Mutating a nanobody against a Caldisphaera metallopeptidase

The target is a metallopeptidase from Caldisphaera sp., possibly a single domain of it: MIKYQKDIKLENLVRCVILSLNMDYIKQDNVFIIRSFNTKTKAVARIYSIPSAIRYVMKIEPIYVIEIISEKFDKLTYDEKVKVIIHELLHIPIGFTGGLRPHGDKVNERIVNKLFKKINLENCIY

The starting nanobody, numbered sequentially rather than by an antibody scheme: DVQLQASGGGSVQAGGSLRLSCVASQNLDDFANQGWYRQVPGSQRERVALIMVDNIEYAGSVEGRFTISRDNAKNSIYLQMNNLKPEDSAVYYCRAAGYEEYWGQGTQVTVSS

All structures and effects on binding described here are computed predictions, not measurements.

Trial 1 is L50N, in CDR2 of the nanobody, where the leucine rests against the target's Y25 and I94. Predicted binding is much weaker, and the starting design remains the parent. The mutant cannot be placed on the target with confidence, so there are no new contacts to read. Asparagine is close to leucine in size, and the likely trouble is a polar amide facing an aromatic ring and an aliphatic side chain.

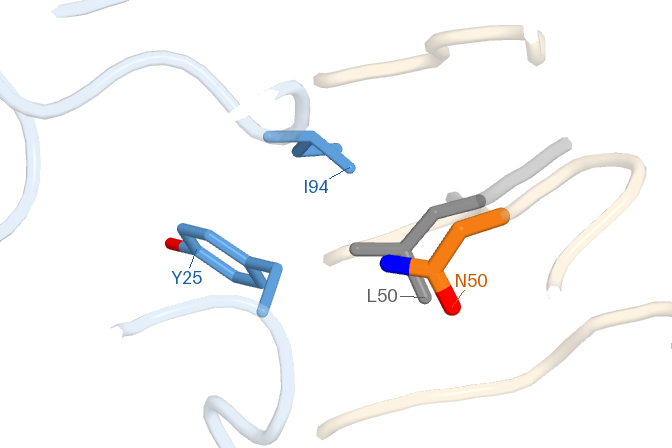
L50N beside target Y25 and I94, with the old side chain in gray, the new one in orange and target residues in blue. Here and below, any dashes link polar atoms that lie close in one sampled model; the text counts only contacts that most of the models share.

Trial 2, N33F, replaces a CDR1 asparagine that hydrogen bonds to the target backbone at L21 and N22. The modelled interaction gets weaker, and the mutation is dropped. The phenylalanine lies against target L21 and M23 without those bonds. Nearby, binder A32 loses target L21, binder M52 trades target M23 for L90, and binder Y99 loses its hydrogen bond to target N123. The added hydrophobic contact apparently does not pay for the lost polar ones.

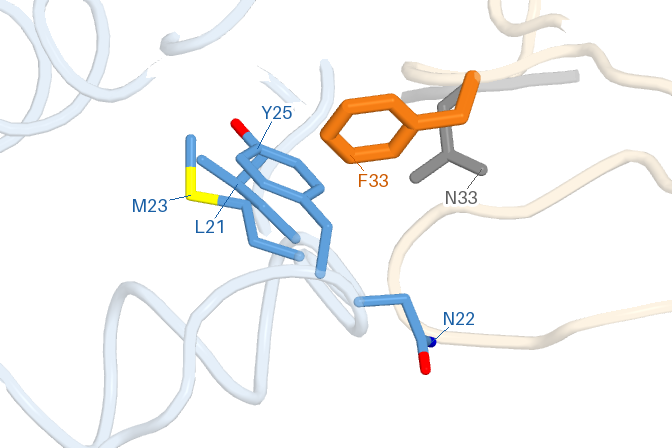
N33F with target L21, N22, M23 and Y25.

Trial 3 makes F31D in CDR1, at a residue whose backbone hydrogen bonds to target K118. Predicted affinity is far lower, so F31 stays. No reliable binding geometry emerges. The original contact does not explain this, since aspartate has the same backbone; the ring may help to hold the loop in shape.

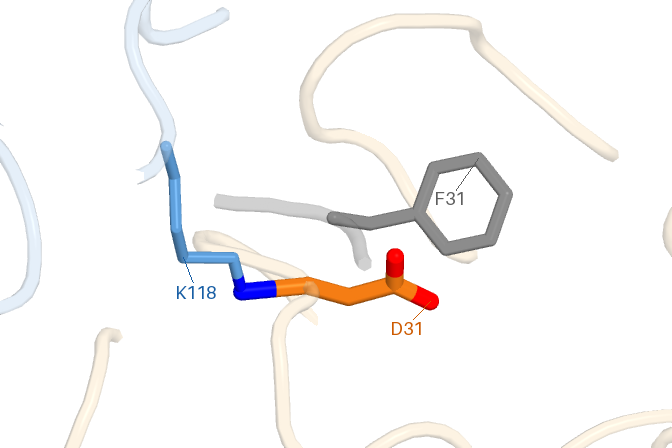
F31D with target K118.

Trial 4, N33A, shortens the asparagine that bonds to the main chain of target L21 and N22. Predicted binding is much weaker, and N33 is retained. The arrangement of the complex becomes uncertain. Neither a small nor a large nonpolar residue substitutes here, which suggests that the amide's hydrogen bonds are what matter.

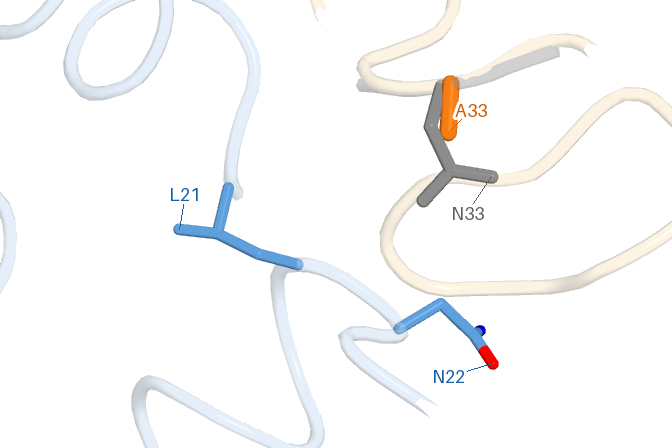
N33A with target L21 and N22.

Trial 5 is Y99L in CDR3. The tyrosine makes a backbone-to-backbone hydrogen bond with target S20, touches N120 and hydrogen bonds to N123. Predicted affinity is about the same, and the parent stands. Leucine keeps the backbone bond and contacts target S20 and N120, so the bond to N123 seems dispensable, or is offset by the new packing.

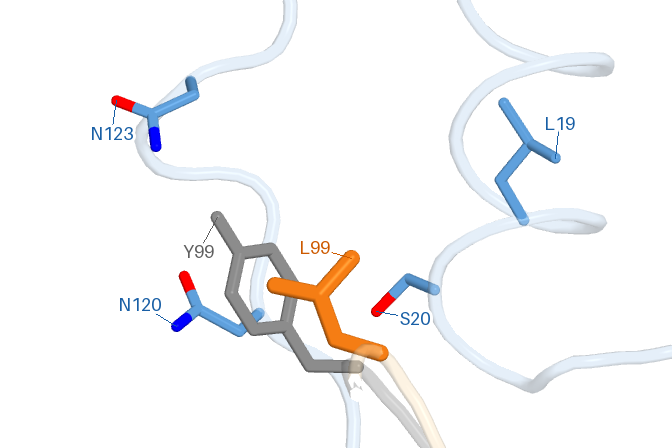
Y99L with target L19, S20, N120 and N123.

Trial 6, E57D, shortens a CDR2 glutamate that touches target I94, hydrogen bonds to its backbone and forms a salt bridge with R101. The modelled interaction is essentially unchanged, and E57 stays. Aspartate gives up the hydrogen bond but still touches target I94, and it pairs with both R101 and K106. This basic patch appears to accept either acid.

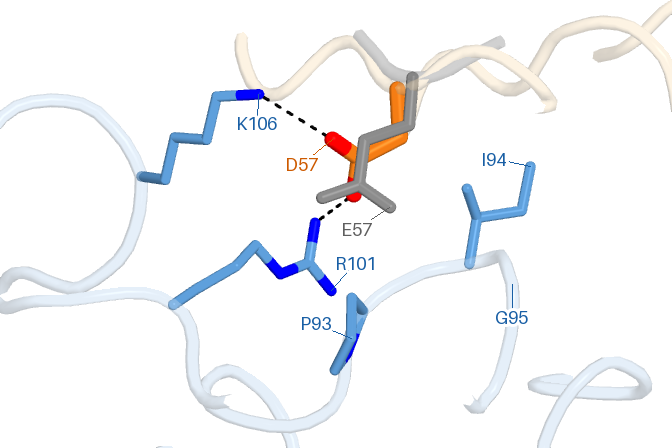
E57D with target P93, I94, G95, R101 and K106.

Trial 7 makes D54N in CDR2, where the aspartate forms a salt bridge with R110 on a target helix. Predicted binding is weaker, so the parent keeps D54. The mutant's position on the target is too uncertain to assign contacts. Since asparagine has nearly the same shape, the missing negative charge is the probable cause.

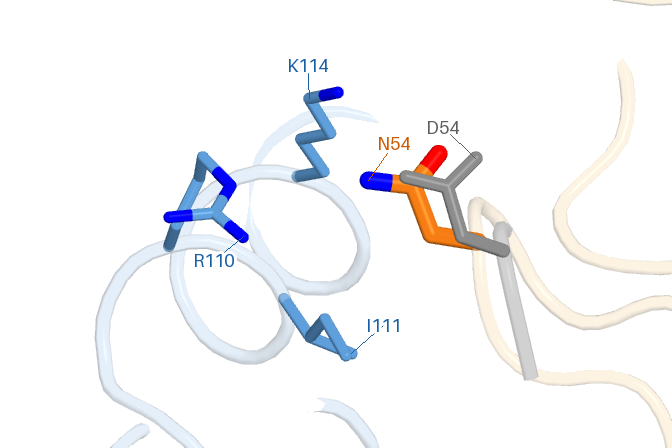
D54N with target R110, I111 and K114.

Trial 8, N55E, changes the adjacent CDR2 residue, which lies against target K106 and hydrogen bonds to its backbone. The modelled interaction gets much weaker, and the mutation is set aside. There is no dependable model of this complex. An acid might seem suited to the nearby lysine and arginines, but a carboxylate cannot donate a hydrogen bond as the amide can, and it may be costly to bury here.

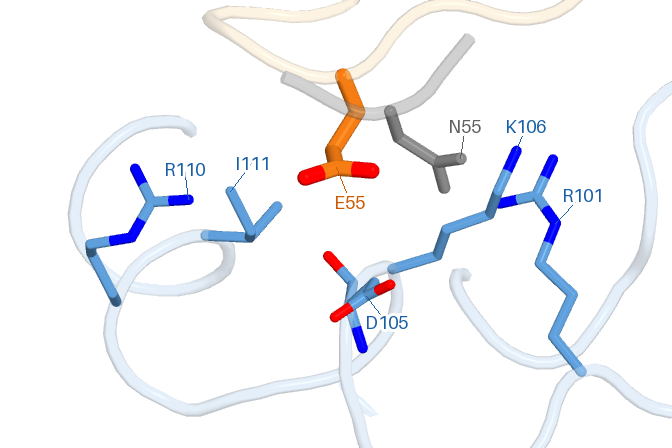
N55E with target R101, D105, K106, R110 and I111.

Trial 9, N55F, replaces the same asparagine, with its contact and hydrogen bond to target K106, by an aromatic residue. Predicted affinity is higher, and this design becomes the parent. The ring sits among target L90, R101, K106 and I111. New salt bridges also appear, from binder D54 to target K114 and from binder E57 to target K106. The site probably acts as a hydrophobic pocket, lined by the leucine, the isoleucine and the aliphatic stems of the basic residues, which would also account for the glutamate result.

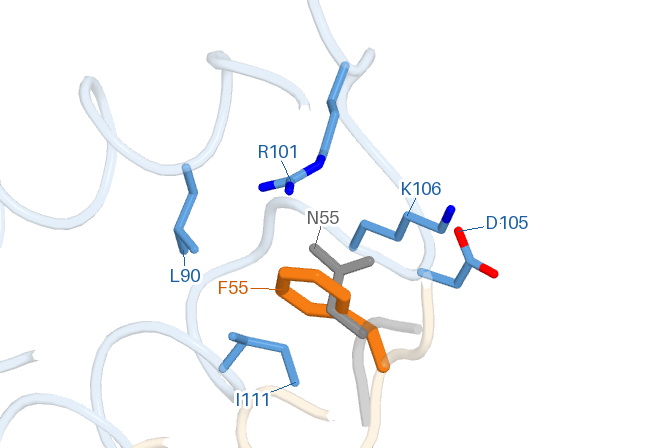
N55F with target L90, R101, D105, K106 and I111.

Trial 10 is M52Y, at a CDR2 methionine in contact with target M23 and L115. Predicted binding is far weaker than for the new parent, and the tyrosine is not kept. The nanobody no longer has a well-defined placement. A rigid ring with a polar tip may not fit the nonpolar space that a flexible methionine occupies.

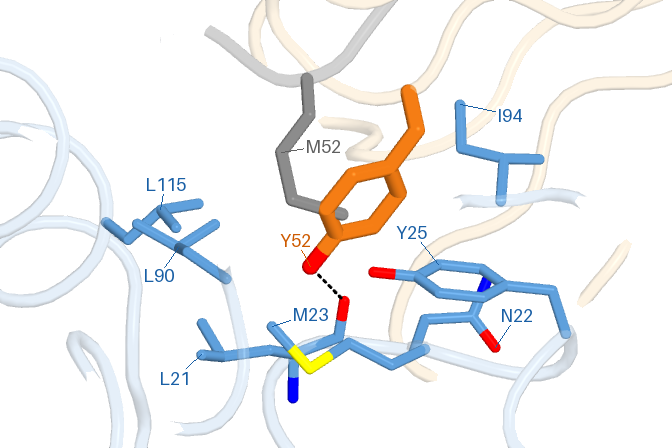
M52Y with target L21, N22, M23, Y25, L90, I94 and L115.

Trial 11 makes Y99V. In the present parent, this CDR3 tyrosine leans on target S20 and shares a main-chain hydrogen bond with it. Predicted affinity hardly moves, and the parent is unchanged. Valine preserves only the main-chain bond, again suggesting that the aromatic ring contributes little.

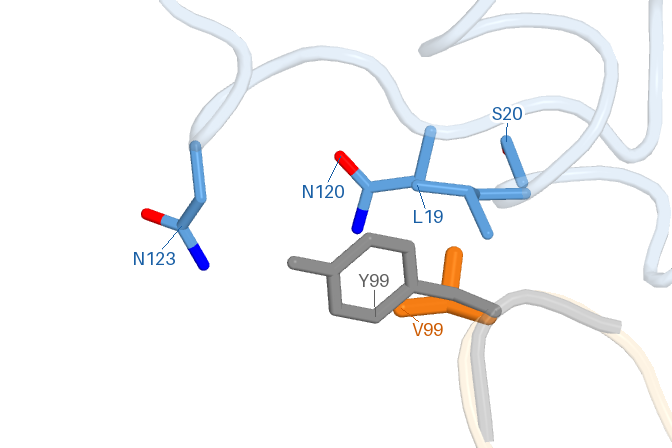
Y99V with target L19, S20, N120 and N123.

Trial 12, L50H, puts an imidazole where the CDR2 leucine meets target Y25 and I94. The modelled interaction gets weaker, so L50 stays. Histidine reaches the same residues, and binder R47 gains a contact with target I94. With the partners preserved, the difference is probably chemical: histidine, like asparagine, is more polar than this patch favors.

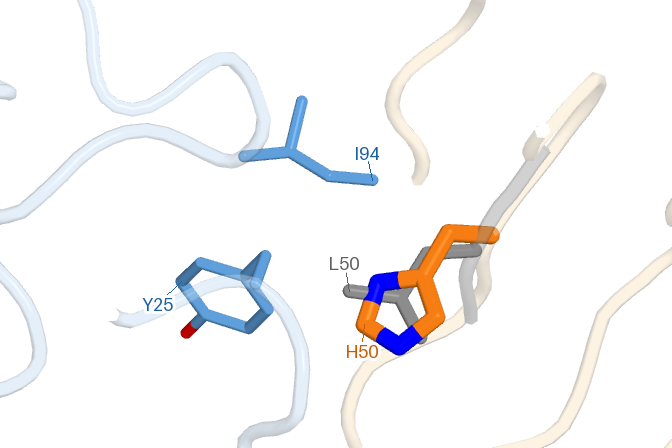
L50H with target Y25 and I94.

Trial 13, A97S, adds a hydroxyl to a CDR3 alanine that sits against target N22. Predicted affinity is lower, and the alanine is retained. Serine still touches N22, but the backbone of binder G98 loses its hydrogen bond to that target residue. Even this small addition may nudge the loop out of position.

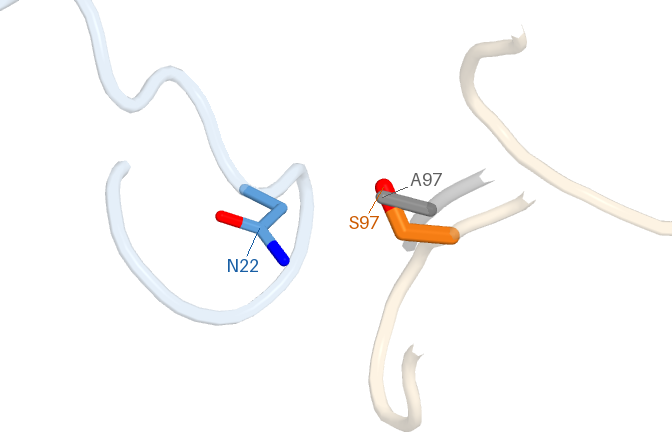
A97S with target N22.

Trial 14 is A32L in CDR1, where the alanine touches target L21. Predicted binding is weaker, and the mutation is dropped. Leucine contacts target L21 and K118, and binder R47 picks up target I94, but the backbone bond between binder Y99 and target S20 disappears. The extra bulk plausibly shifts how the neighboring CDR3 meets the target.

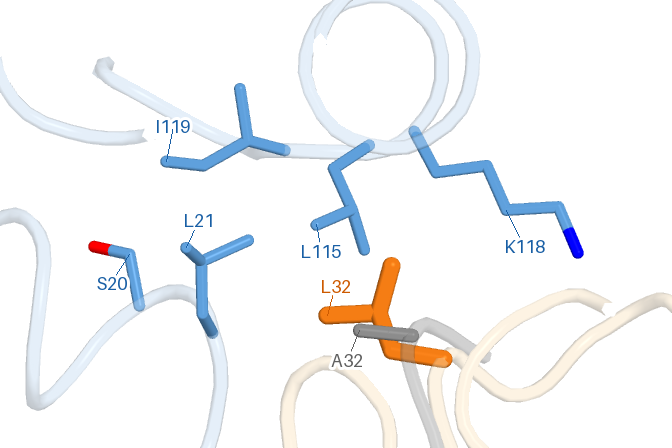
A32L with target S20, L21, L115, K118 and I119.

Trial 15, F55K, exchanges the CDR2 ring lying among target L90, R101, K106 and I111 for a lysine. The modelled interaction gets much weaker, so F55 stays. No trustworthy complex is predicted. Lysine would remove the aromatic packing and bring a positive charge close to target R101 and K106. Both charges have now fared badly here, consistent with a pocket that prefers a nonpolar occupant.

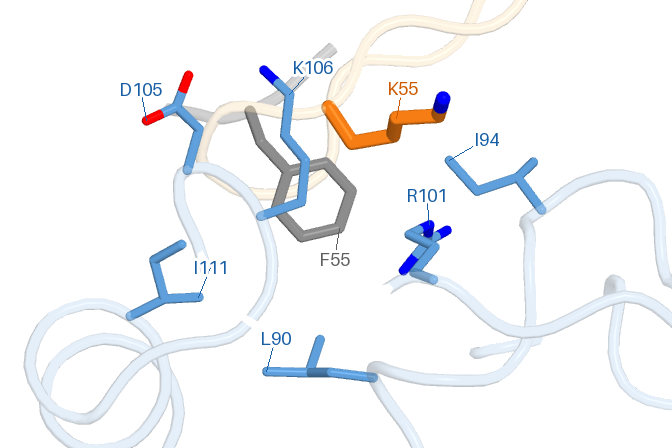
F55K with target L90, I94, R101, D105, K106 and I111.

Trial 16 makes E100A in CDR3, at a glutamate that only grazes target N22. There is no appreciable change in predicted binding, and the parent keeps E100. Alanine makes the same marginal contact, so this side chain probably contributes little to the interface.

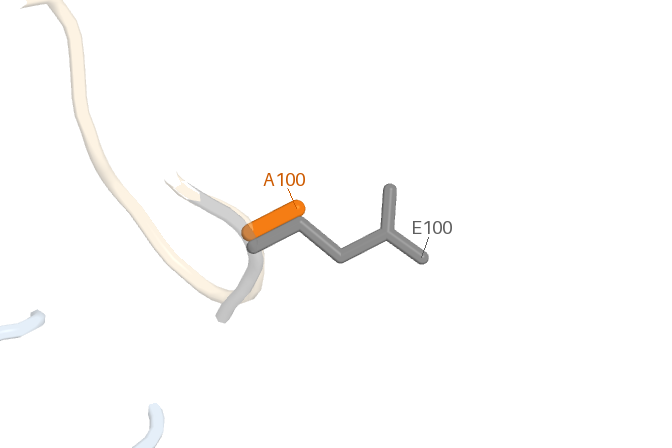
E100A, with no target residue near enough to be drawn.

Trial 17, Y99R, replaces the CDR3 tyrosine that touches target S20 and pairs with its backbone. Predicted binding is stronger, and the mutation joins N55F in the parent. Arginine keeps the backbone hydrogen bond and shows no new partner, so the contacts do not explain the gain. As leucine and valine were neutral, a longer-range effect of the positive charge is possible, though that is conjecture.

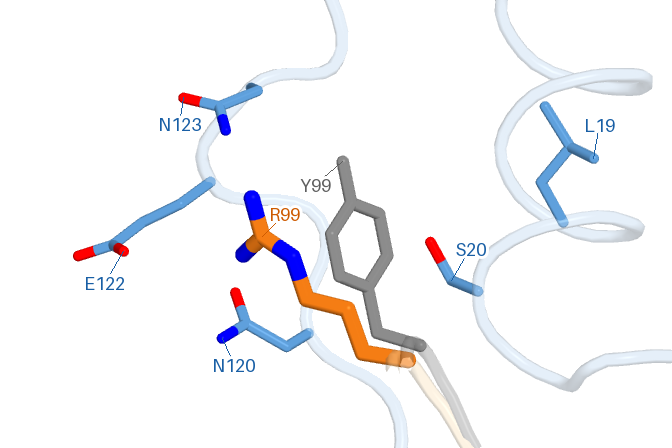
Y99R with target L19, S20, N120, E122 and N123.

Trial 18, M52I, puts a branched side chain where the CDR2 methionine meets target M23 and L115. The modelled interaction gets stronger, and the mutation is carried forward. Isoleucine keeps both partners and adds target Y25. Elsewhere, binder Y37 and E57 gain packing against target D24 and K106 respectively, and binder R95 gains a hydrogen bond to the backbone of target N22. Backbone bonds from binder F31 to target K118 and from binder I56 to target K106 are lost. A compact aliphatic residue seems to fill this space better than methionine, without the bulk of tyrosine.

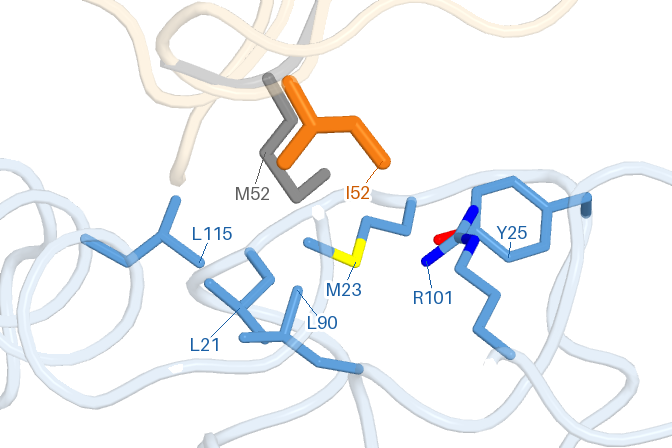
M52I with target L21, M23, Y25, L90, R101 and L115.

Trial 19 is V53E in CDR2, where the valine lies on a target helix against I111, K114 and L115. Predicted affinity is lower, and V53 stays. Glutamate contacts target K114, L115 and K118 and forms a salt bridge with K118, but it leaves I111. Binder R70 now sits close to the like charge of target K118, binder Y37 and R47 lose packing against target D24, and binder F55 loses target L90. The new ion pair apparently cannot offset the repulsion and the looser fit.

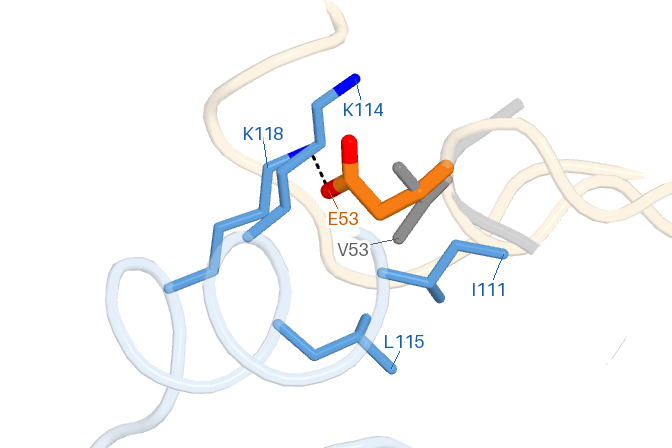
V53E with target I111, K114, L115 and K118.

The best design of the run is M52I+N55F+Y99R. Its predicted binding is much stronger than that of the starting nanobody, and its interface is modelled with confidence.

Its sequence is: DVQLQASGGGSVQAGGSLRLSCVASQNLDDFANQGWYRQVPGSQRERVALIIVDFIEYAGSVEGRFTISRDNAKNSIYLQMNNLKPEDSAVYYCRAAGREEYWGQGTQVTVSS

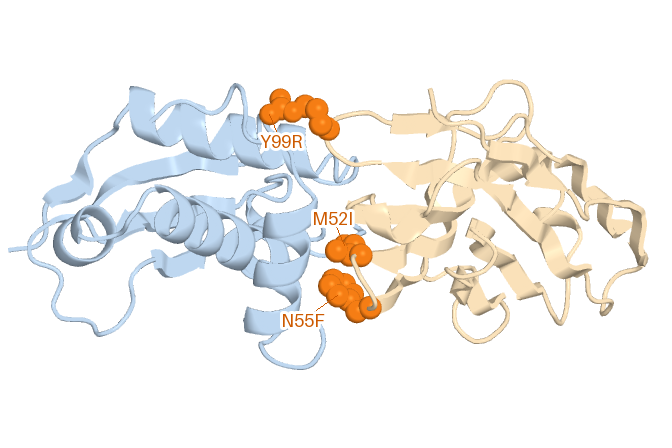
The whole final complex, with the target in pale blue, the binder in pale orange and the side chains changed by M52I+N55F+Y99R as orange spheres.

Against this target, the predictions favor a hydrophobic center in CDR2 with closely fitted side chains. Binder L50 covers target Y25 and I94, I52 meets target M23, Y25 and L115, V53 lies on the helix bearing target I111 and L115, and F55 fills the site between target L90, R101, K106 and I111. Aliphatic residues do best at binder positions 50, 52 and 53, and an aromatic ring at 55. The things to avoid are polar residues at 50, the bulk of tyrosine at 52, an acid at 53 and either charge at 55. Negative charge is favored beside this center, with binder D54 facing target R110 and K114, and either acid at binder position 57 facing target R101 and K106.

Along the target segment from S20 to D24, the predictions favor preserving the hydrogen bonds. That means asparagine at binder position 33 and alanines at 32 and 97, where larger residues cost nearby backbone bonds. Binder F31 is also better kept than made acidic, though its contacts do not show why. Binder Y37, R47 and R95 engage target D24 in the model, but no trial tests them. The binder has more freedom at position 100, which tolerates alanine, and at 99, where every side chain tried keeps the backbone bond to target S20 and arginine gives the highest predicted affinity.